Nanobody designs against an MPN domain-containing protein

Target, an MPN domain-containing protein from a Deltaproteobacteria bacterium: MVIGIYLSTLELMRDLKISSYVLDMMLRHAEREYPNEACGIVIGPKTKRVALGVFPVKNIQDELHARDPQRYPRQAKTAYQMDPKEVKVVEKEAESKAFEPKLFYHSHPDHAVYFSDEDKAMACPWGEPSYPEVGHVVISVEQGKARAASEFYWNSMTKTFEERKLR

Starting nanobody (both chains numbered sequentially, with no antibody scheme): QVQLQESGGGLVQAGGSLRLSCTYSGQTGNILAFGWFRQAPGKERETVATIFFGIGMNQYADAVKGRFTISRDNAKDTVYLEMNSLKPEDTAVYYCASLRLLSDDTFKYNWGQGTQVTVSS

All structures and binding effects here are computed, not measured.

Design 1. Binding strength with nanobody leucine 32 mutated to phenylalanine is predicted to be far lower than for the starting sequence, which remains the working design. In CDR1, Leu32 rests against target Met122. The variant cannot be placed reliably, perhaps because a rigid ring does not fit there.

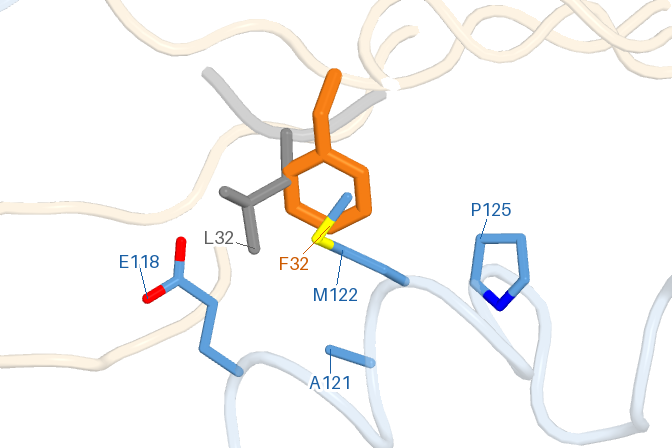
Leucine 32 (gray) to phenylalanine (orange), with target Glu118, Ala121, Met122 and Pro125 (blue). Only one of the repeated predictions is pictured each time, with dashes for its possible hydrogen bonds; the text counts only contacts that most of the models share.

Design 2. Next to the working design, the leucine 99 to tryptophan variant is predicted to bind worse. This CDR3 position keeps its packing against target Pro125 and Trp126 and adds a hydrogen bond to the Ala121 backbone. CDR1 also gains contacts, but binder Phe107 loses target Glu118, and binder Tyr109 stops packing against Pro125. The indole may displace its neighbours.

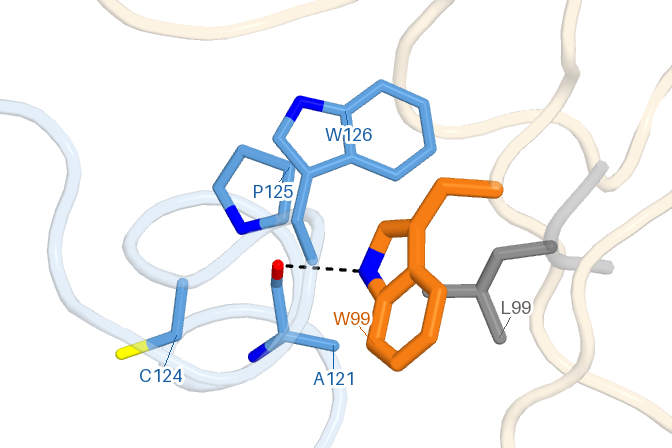
Leucine 99 to tryptophan, with target Ala121, Cys124, Pro125 and Trp126.

Design 3. Binding is assessed for glycine 35 to methionine, phenylalanine 53 to tyrosine and serine 98 to tyrosine together; the variant is predicted to bind much less strongly than the working design. Binder Gly35 and Ser98 only graze target Trp126, and binder Phe53 is similarly peripheral. No dependable complex emerges. Added bulk is a possible cause, but no single mutation can be blamed.

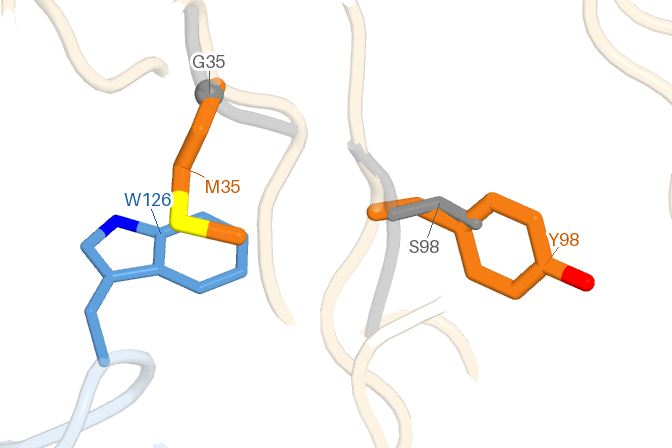
Glycine 35 to methionine and serine 98 to tyrosine, overlaid on the earlier pose beside target Trp126.

Design 4. What phenylalanine 53 to serine does to predicted binding is improve it, and this becomes the working design. The CDR2 ring brushes target Tyr72, Gln81 and Met82; serine brushes only Gln81, while binder Ala33 gains packing against target Trp126. Removing a large, little-used side chain may let the nanobody settle better.

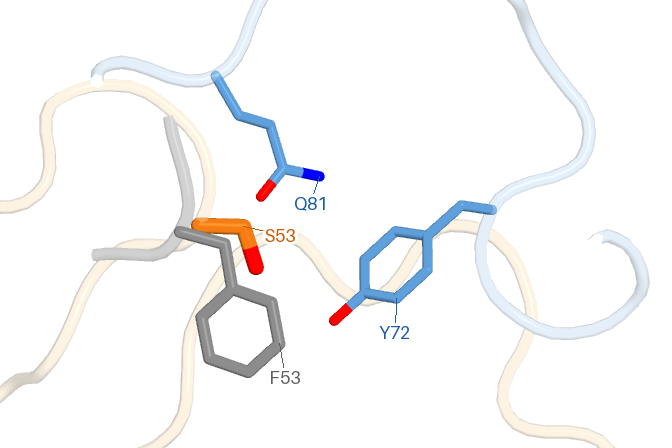
Phenylalanine 53 to serine, with target Tyr72 and Gln81.

Design 5. Flagging alanine 97 to tryptophan: predicted to be far looser than the working design. Ala97, at the base of CDR3, lies against target Trp126, and the variant has no convincing binding mode. The methyl group probably leaves room for the target's indole that a second indole would fill.

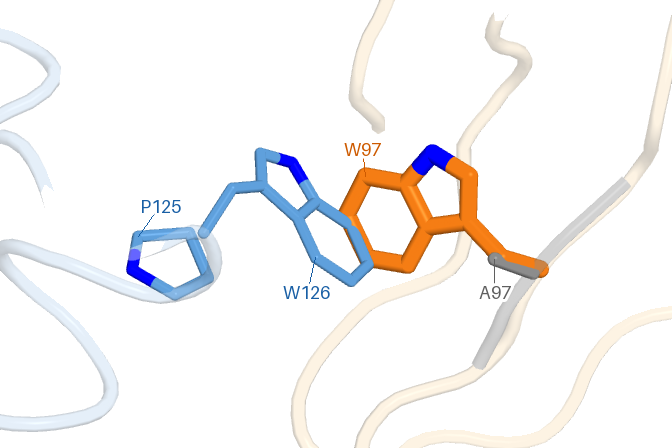
Alanine 97 to tryptophan, overlaid on the earlier pose beside target Pro125 and Trp126.

Design 6. Per the model, serine 53 to arginine severely impairs recognition of the target. Serine hardly reaches target Gln81, and with arginine the placement becomes uncertain. A long, positive side chain may be both crowded and repelled by nearby target Arg71.

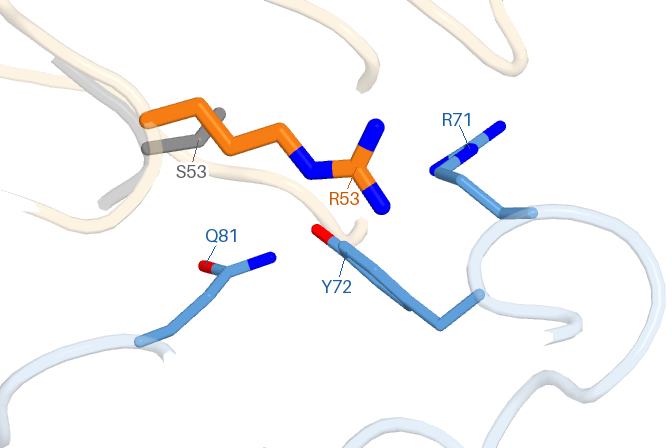
Serine 53 to arginine, with target Arg71, Tyr72 and Gln81.

Design 7. Computed binding strength for the glycine 56 to phenylalanine variant seems far lower than for the working design. Gly56 in CDR2 just skims target Val87, and the variant finds no reliable fit. The loop may lie too close to the target to house a ring.

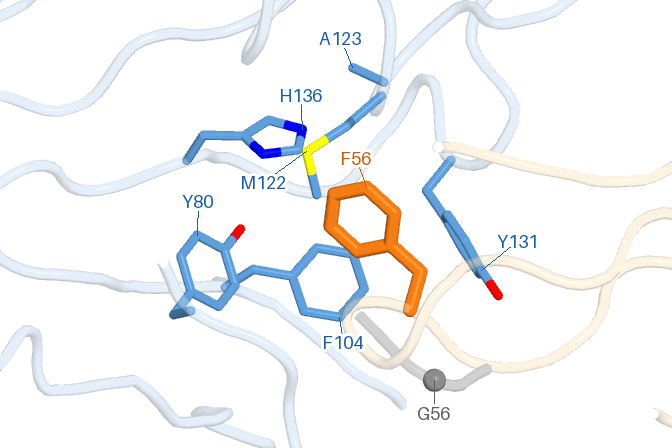
Glycine 56 to phenylalanine, overlaid on the earlier pose among target Tyr80, Phe104, Met122 and Tyr131.

Design 8. Next to the working design, the variant with asparagine 30 to glutamine, phenylalanine 107 to lysine and tyrosine 109 to tryptophan is expected to bind far worse. Binder position 30 trades its backbone hydrogen bond with target Arg71 and its packing against Pro73 for a hydrogen bond to Glu118. In CDR3, Lys107 keeps target Ala121 but loses Asp117 and Glu118, despite their complementary charge. Binder Trp109 still packs but drops the hydrogen bond to the target Pro125 backbone, and binder Ala33 and Ala97 lose target Trp126. The individual costs cannot be separated.

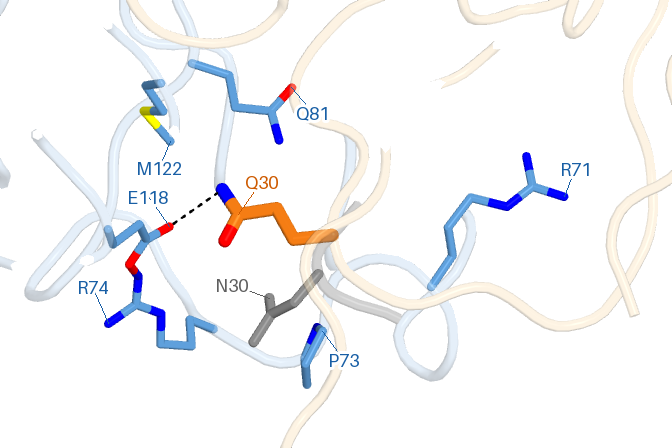
Asparagine 30 to glutamine, with target Arg71, Pro73, Arg74 and Glu118.

Design 9. Binding is assessed for asparagine 58 to leucine; the variant is predicted to bind less strongly than the working design. This CDR2 residue goes from marginal contact with target Tyr131 to a hydrogen bond through its own backbone. The contacts do not explain the decline.

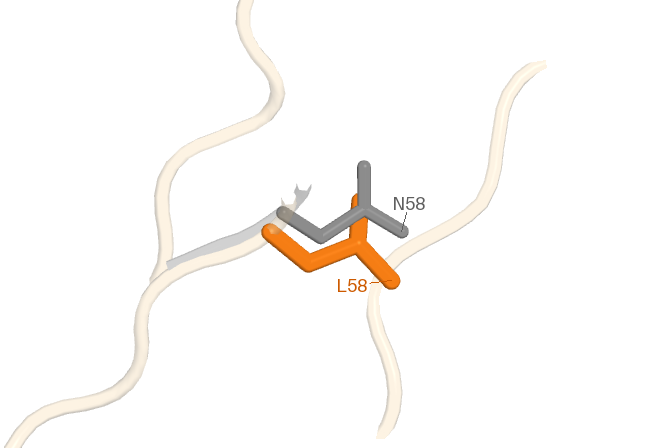
Asparagine 58 to leucine, with no target residue near enough to draw.

Design 10. What isoleucine 55 to valine does to modelled binding is reduce it sharply. Ile55 in CDR2 presses against target Phe104, and the variant yields no trustworthy complex. Valine is also branched and hydrophobic but one carbon smaller, suggesting that reach matters here.

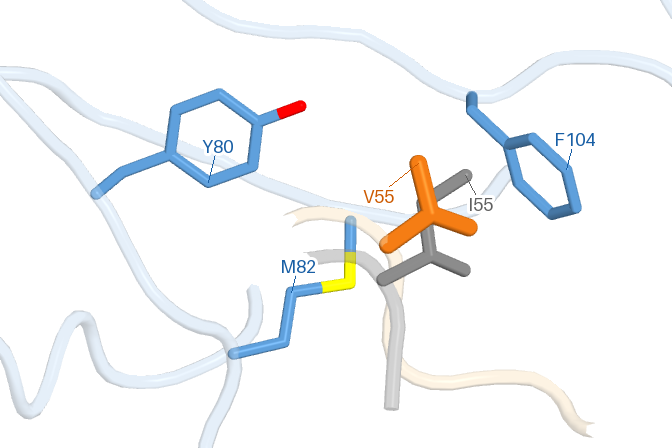
Isoleucine 55 to valine, with target Tyr80, Met82 and Phe104.

Design 11. Flagging tyrosine 109 to serine: expected to be much looser than the working design. Binder Tyr109 packs against target Pro125 and Trp126 and hydrogen-bonds to the Pro125 backbone. The variant has no well-defined placement, plausibly because serine lacks both the ring and the length to deliver its hydroxyl.

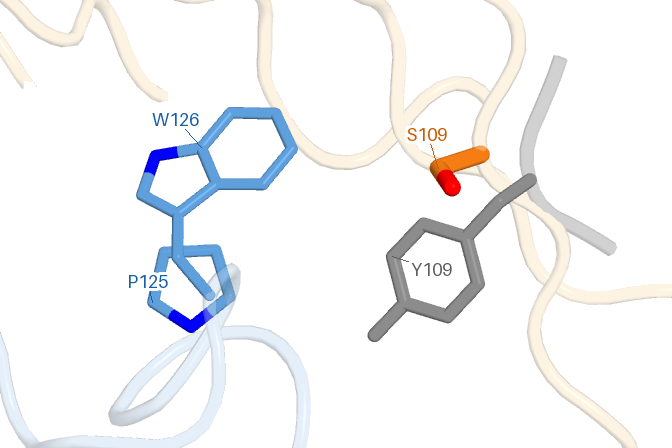
Tyrosine 109 to serine, with target Pro125 and Trp126.

Design 12. Per the model, combining leucine 32 to valine, serine 53 to arginine and glycine 56 to asparagine greatly impairs recognition. In the working design, Leu32 lies against target Glu118 and Met122, while the other two positions make only glancing contact. The variant's contacts cannot be assigned with confidence. Arg53 is damaging alone in design 6, so this says little about its companions.

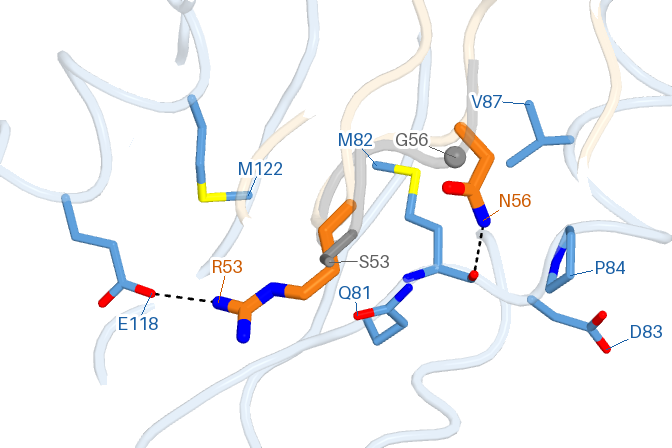
Glycine 56 to asparagine and serine 53 to arginine, with target Gln81, Met82, Pro84 and Val87.

Design 13. Predicted binding strength for the phenylalanine 52 to isoleucine variant is far higher than for the working design, and the mutation is carried forward alongside Ser53. In CDR2, Phe52 contacts target Pro125, Ser130 and Tyr131; isoleucine keeps Tyr131 and exchanges the others for Met122. A compact, branched side chain may match this hydrophobic surface better than a flat ring.

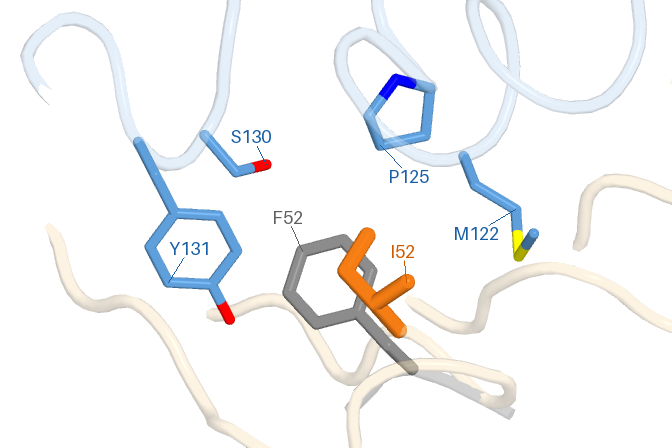
Phenylalanine 52 to isoleucine, with target Met122, Pro125, Ser130 and Tyr131.

Design 14. Next to the working design, the glycine 29 to asparagine variant is predicted to bind worse. Gly29 in CDR1 skirts target Gln70, Arg71 and Pro73, whereas asparagine packs against Arg71. That gain does not account for the result; the loop may need glycine's backbone freedom.

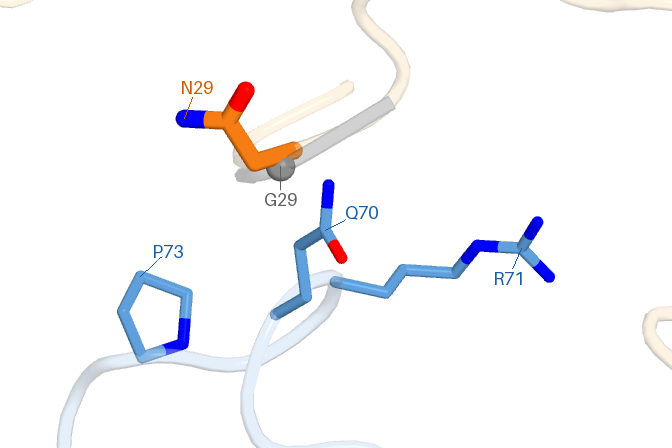
Glycine 29 to asparagine, with target Gln70, Arg71 and Pro73.

Design 15. Binding is assessed for glycine 56 to serine, asparagine 58 to serine and aspartate 104 to proline; the variant is predicted to bind more strongly and becomes the working design. Binder Ser56 hydrogen-bonds to the target Met82 backbone and packs against Pro84 and Val87, while the binder Ser58 backbone bonds to target Tyr131. In CDR3, Pro104 grazes target Asp117 and Glu118, where aspartate has no steady contact; removing that charge may ease repulsion. Binder Ile55 gains target Met82 and Tyr131, although binder Met57 loses target Pro101 and binder Asp105 nears the like-charged Asp117. Credit belongs to the three mutations as a set.

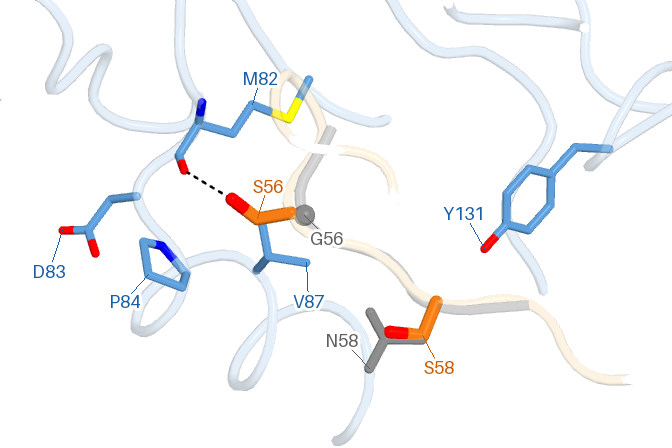
Glycine 56 to serine and asparagine 58 to serine, with target Met82, Pro84, Val87 and Tyr131.

Design 16. What methionine 57 to tryptophan does to predicted binding, relative to the working design, is reduce it. This CDR2 position keeps target Val87, Glu91, Phe104 and Tyr131 and adds Ile41, Val90 and Pro101. However, binder Ser56 and Gln59 lose their hydrogen bonds to the target backbone at Met82 and Ser130, and binder Ile55 loses Tyr131. The indole seems to gain its contacts by shifting the rest of the loop.

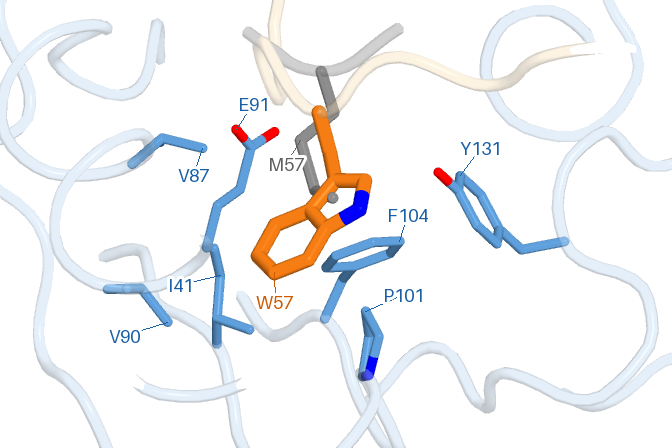
Methionine 57 to tryptophan, with target Ile41, Val87, Val90, Glu91, Pro101, Phe104 and Tyr131.

Design 17. Flagging phenylalanine 34 to methionine, serine 53 to isoleucine and leucine 99 to valine: predicted to be looser than the working design. Binder positions 34 and 53 stay peripheral, while Val99 keeps target Pro125 and Trp126 but loses Ala121. Other binder residues gain packing against Ala121 and Pro125, yet binder Asn30 loses target Arg71 and Pro73, and binder Leu32 loses target Glu118. These losses may outweigh the gains, though no mutation is isolated.

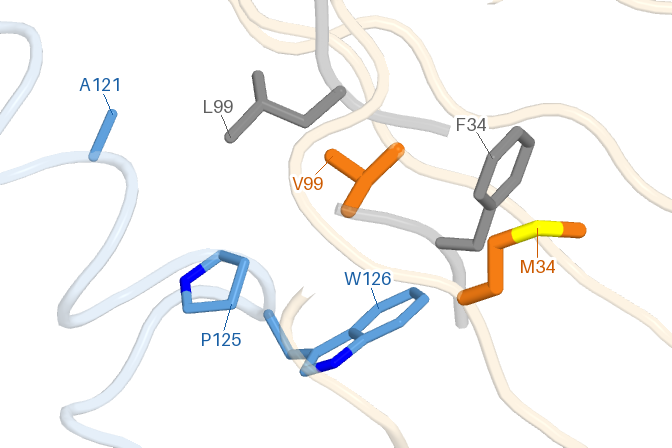
Leucine 99 to valine and phenylalanine 34 to methionine, with target Ala121, Pro125 and Trp126.

The best overall is design 15, carrying Ile52, Ser53, Ser56, Ser58 and Pro104. Its interface is modelled with confidence, and it is predicted to bind far better than the starting nanobody.

Final sequence: QVQLQESGGGLVQAGGSLRLSCTYSGQTGNILAFGWFRQAPGKERETVATIISGISMSQYADAVKGRFTISRDNAKDTVYLEMNSLKPEDTAVYYCASLRLLSPDTFKYNWGQGTQVTVSS

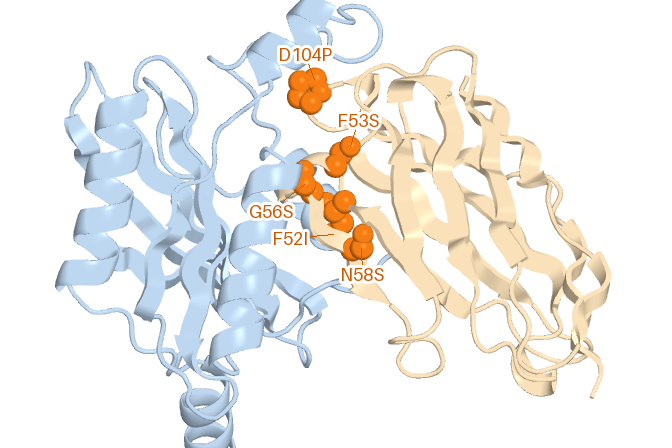
The final complex, with the target pale blue, the nanobody pale orange and the side chains that differ from the start as orange spheres.

The predictions favor a binder that surrounds target Pro125 and Trp126 without crowding them. Binder Ala33, Phe37, Thr50, Ala97, Leu99 and Tyr109 do this, with a preference for a small side chain at 97, leucine at 99 and a hydrogen-bonding ring at 109. Nearby, binder Leu32, Leu101 and Phe107 lay hydrophobic side chains along the target helix bearing Asp117, Glu118 and Ala121.

In CDR2, the favored arrangement is non-aromatic hydrophobic residues, Ile52, Ile55 and Met57, against the target surface around Met82, Phe104, Met122 and Tyr131. Small residues lie among them: serines at 53, 56 and 58, and Gly54, whose backbone pairs with that of target Met82. Binder Ser56, Ser58 and Pro104 are supported only as a group. Target Arg71 calls for polar partners, supplied by hydrogen bonds from binder Thr28, Asn30 and Asn74 and a salt bridge from Asp77.

The predictions argue against large rings at binder positions 32, 56, 57, 97 and 99, arginine at 53, asparagine at 29, leucine at 58, and shortening Ile55 or Tyr109. They also disfavor extra contacts at one position that cost its neighbours their packing or hydrogen bonds.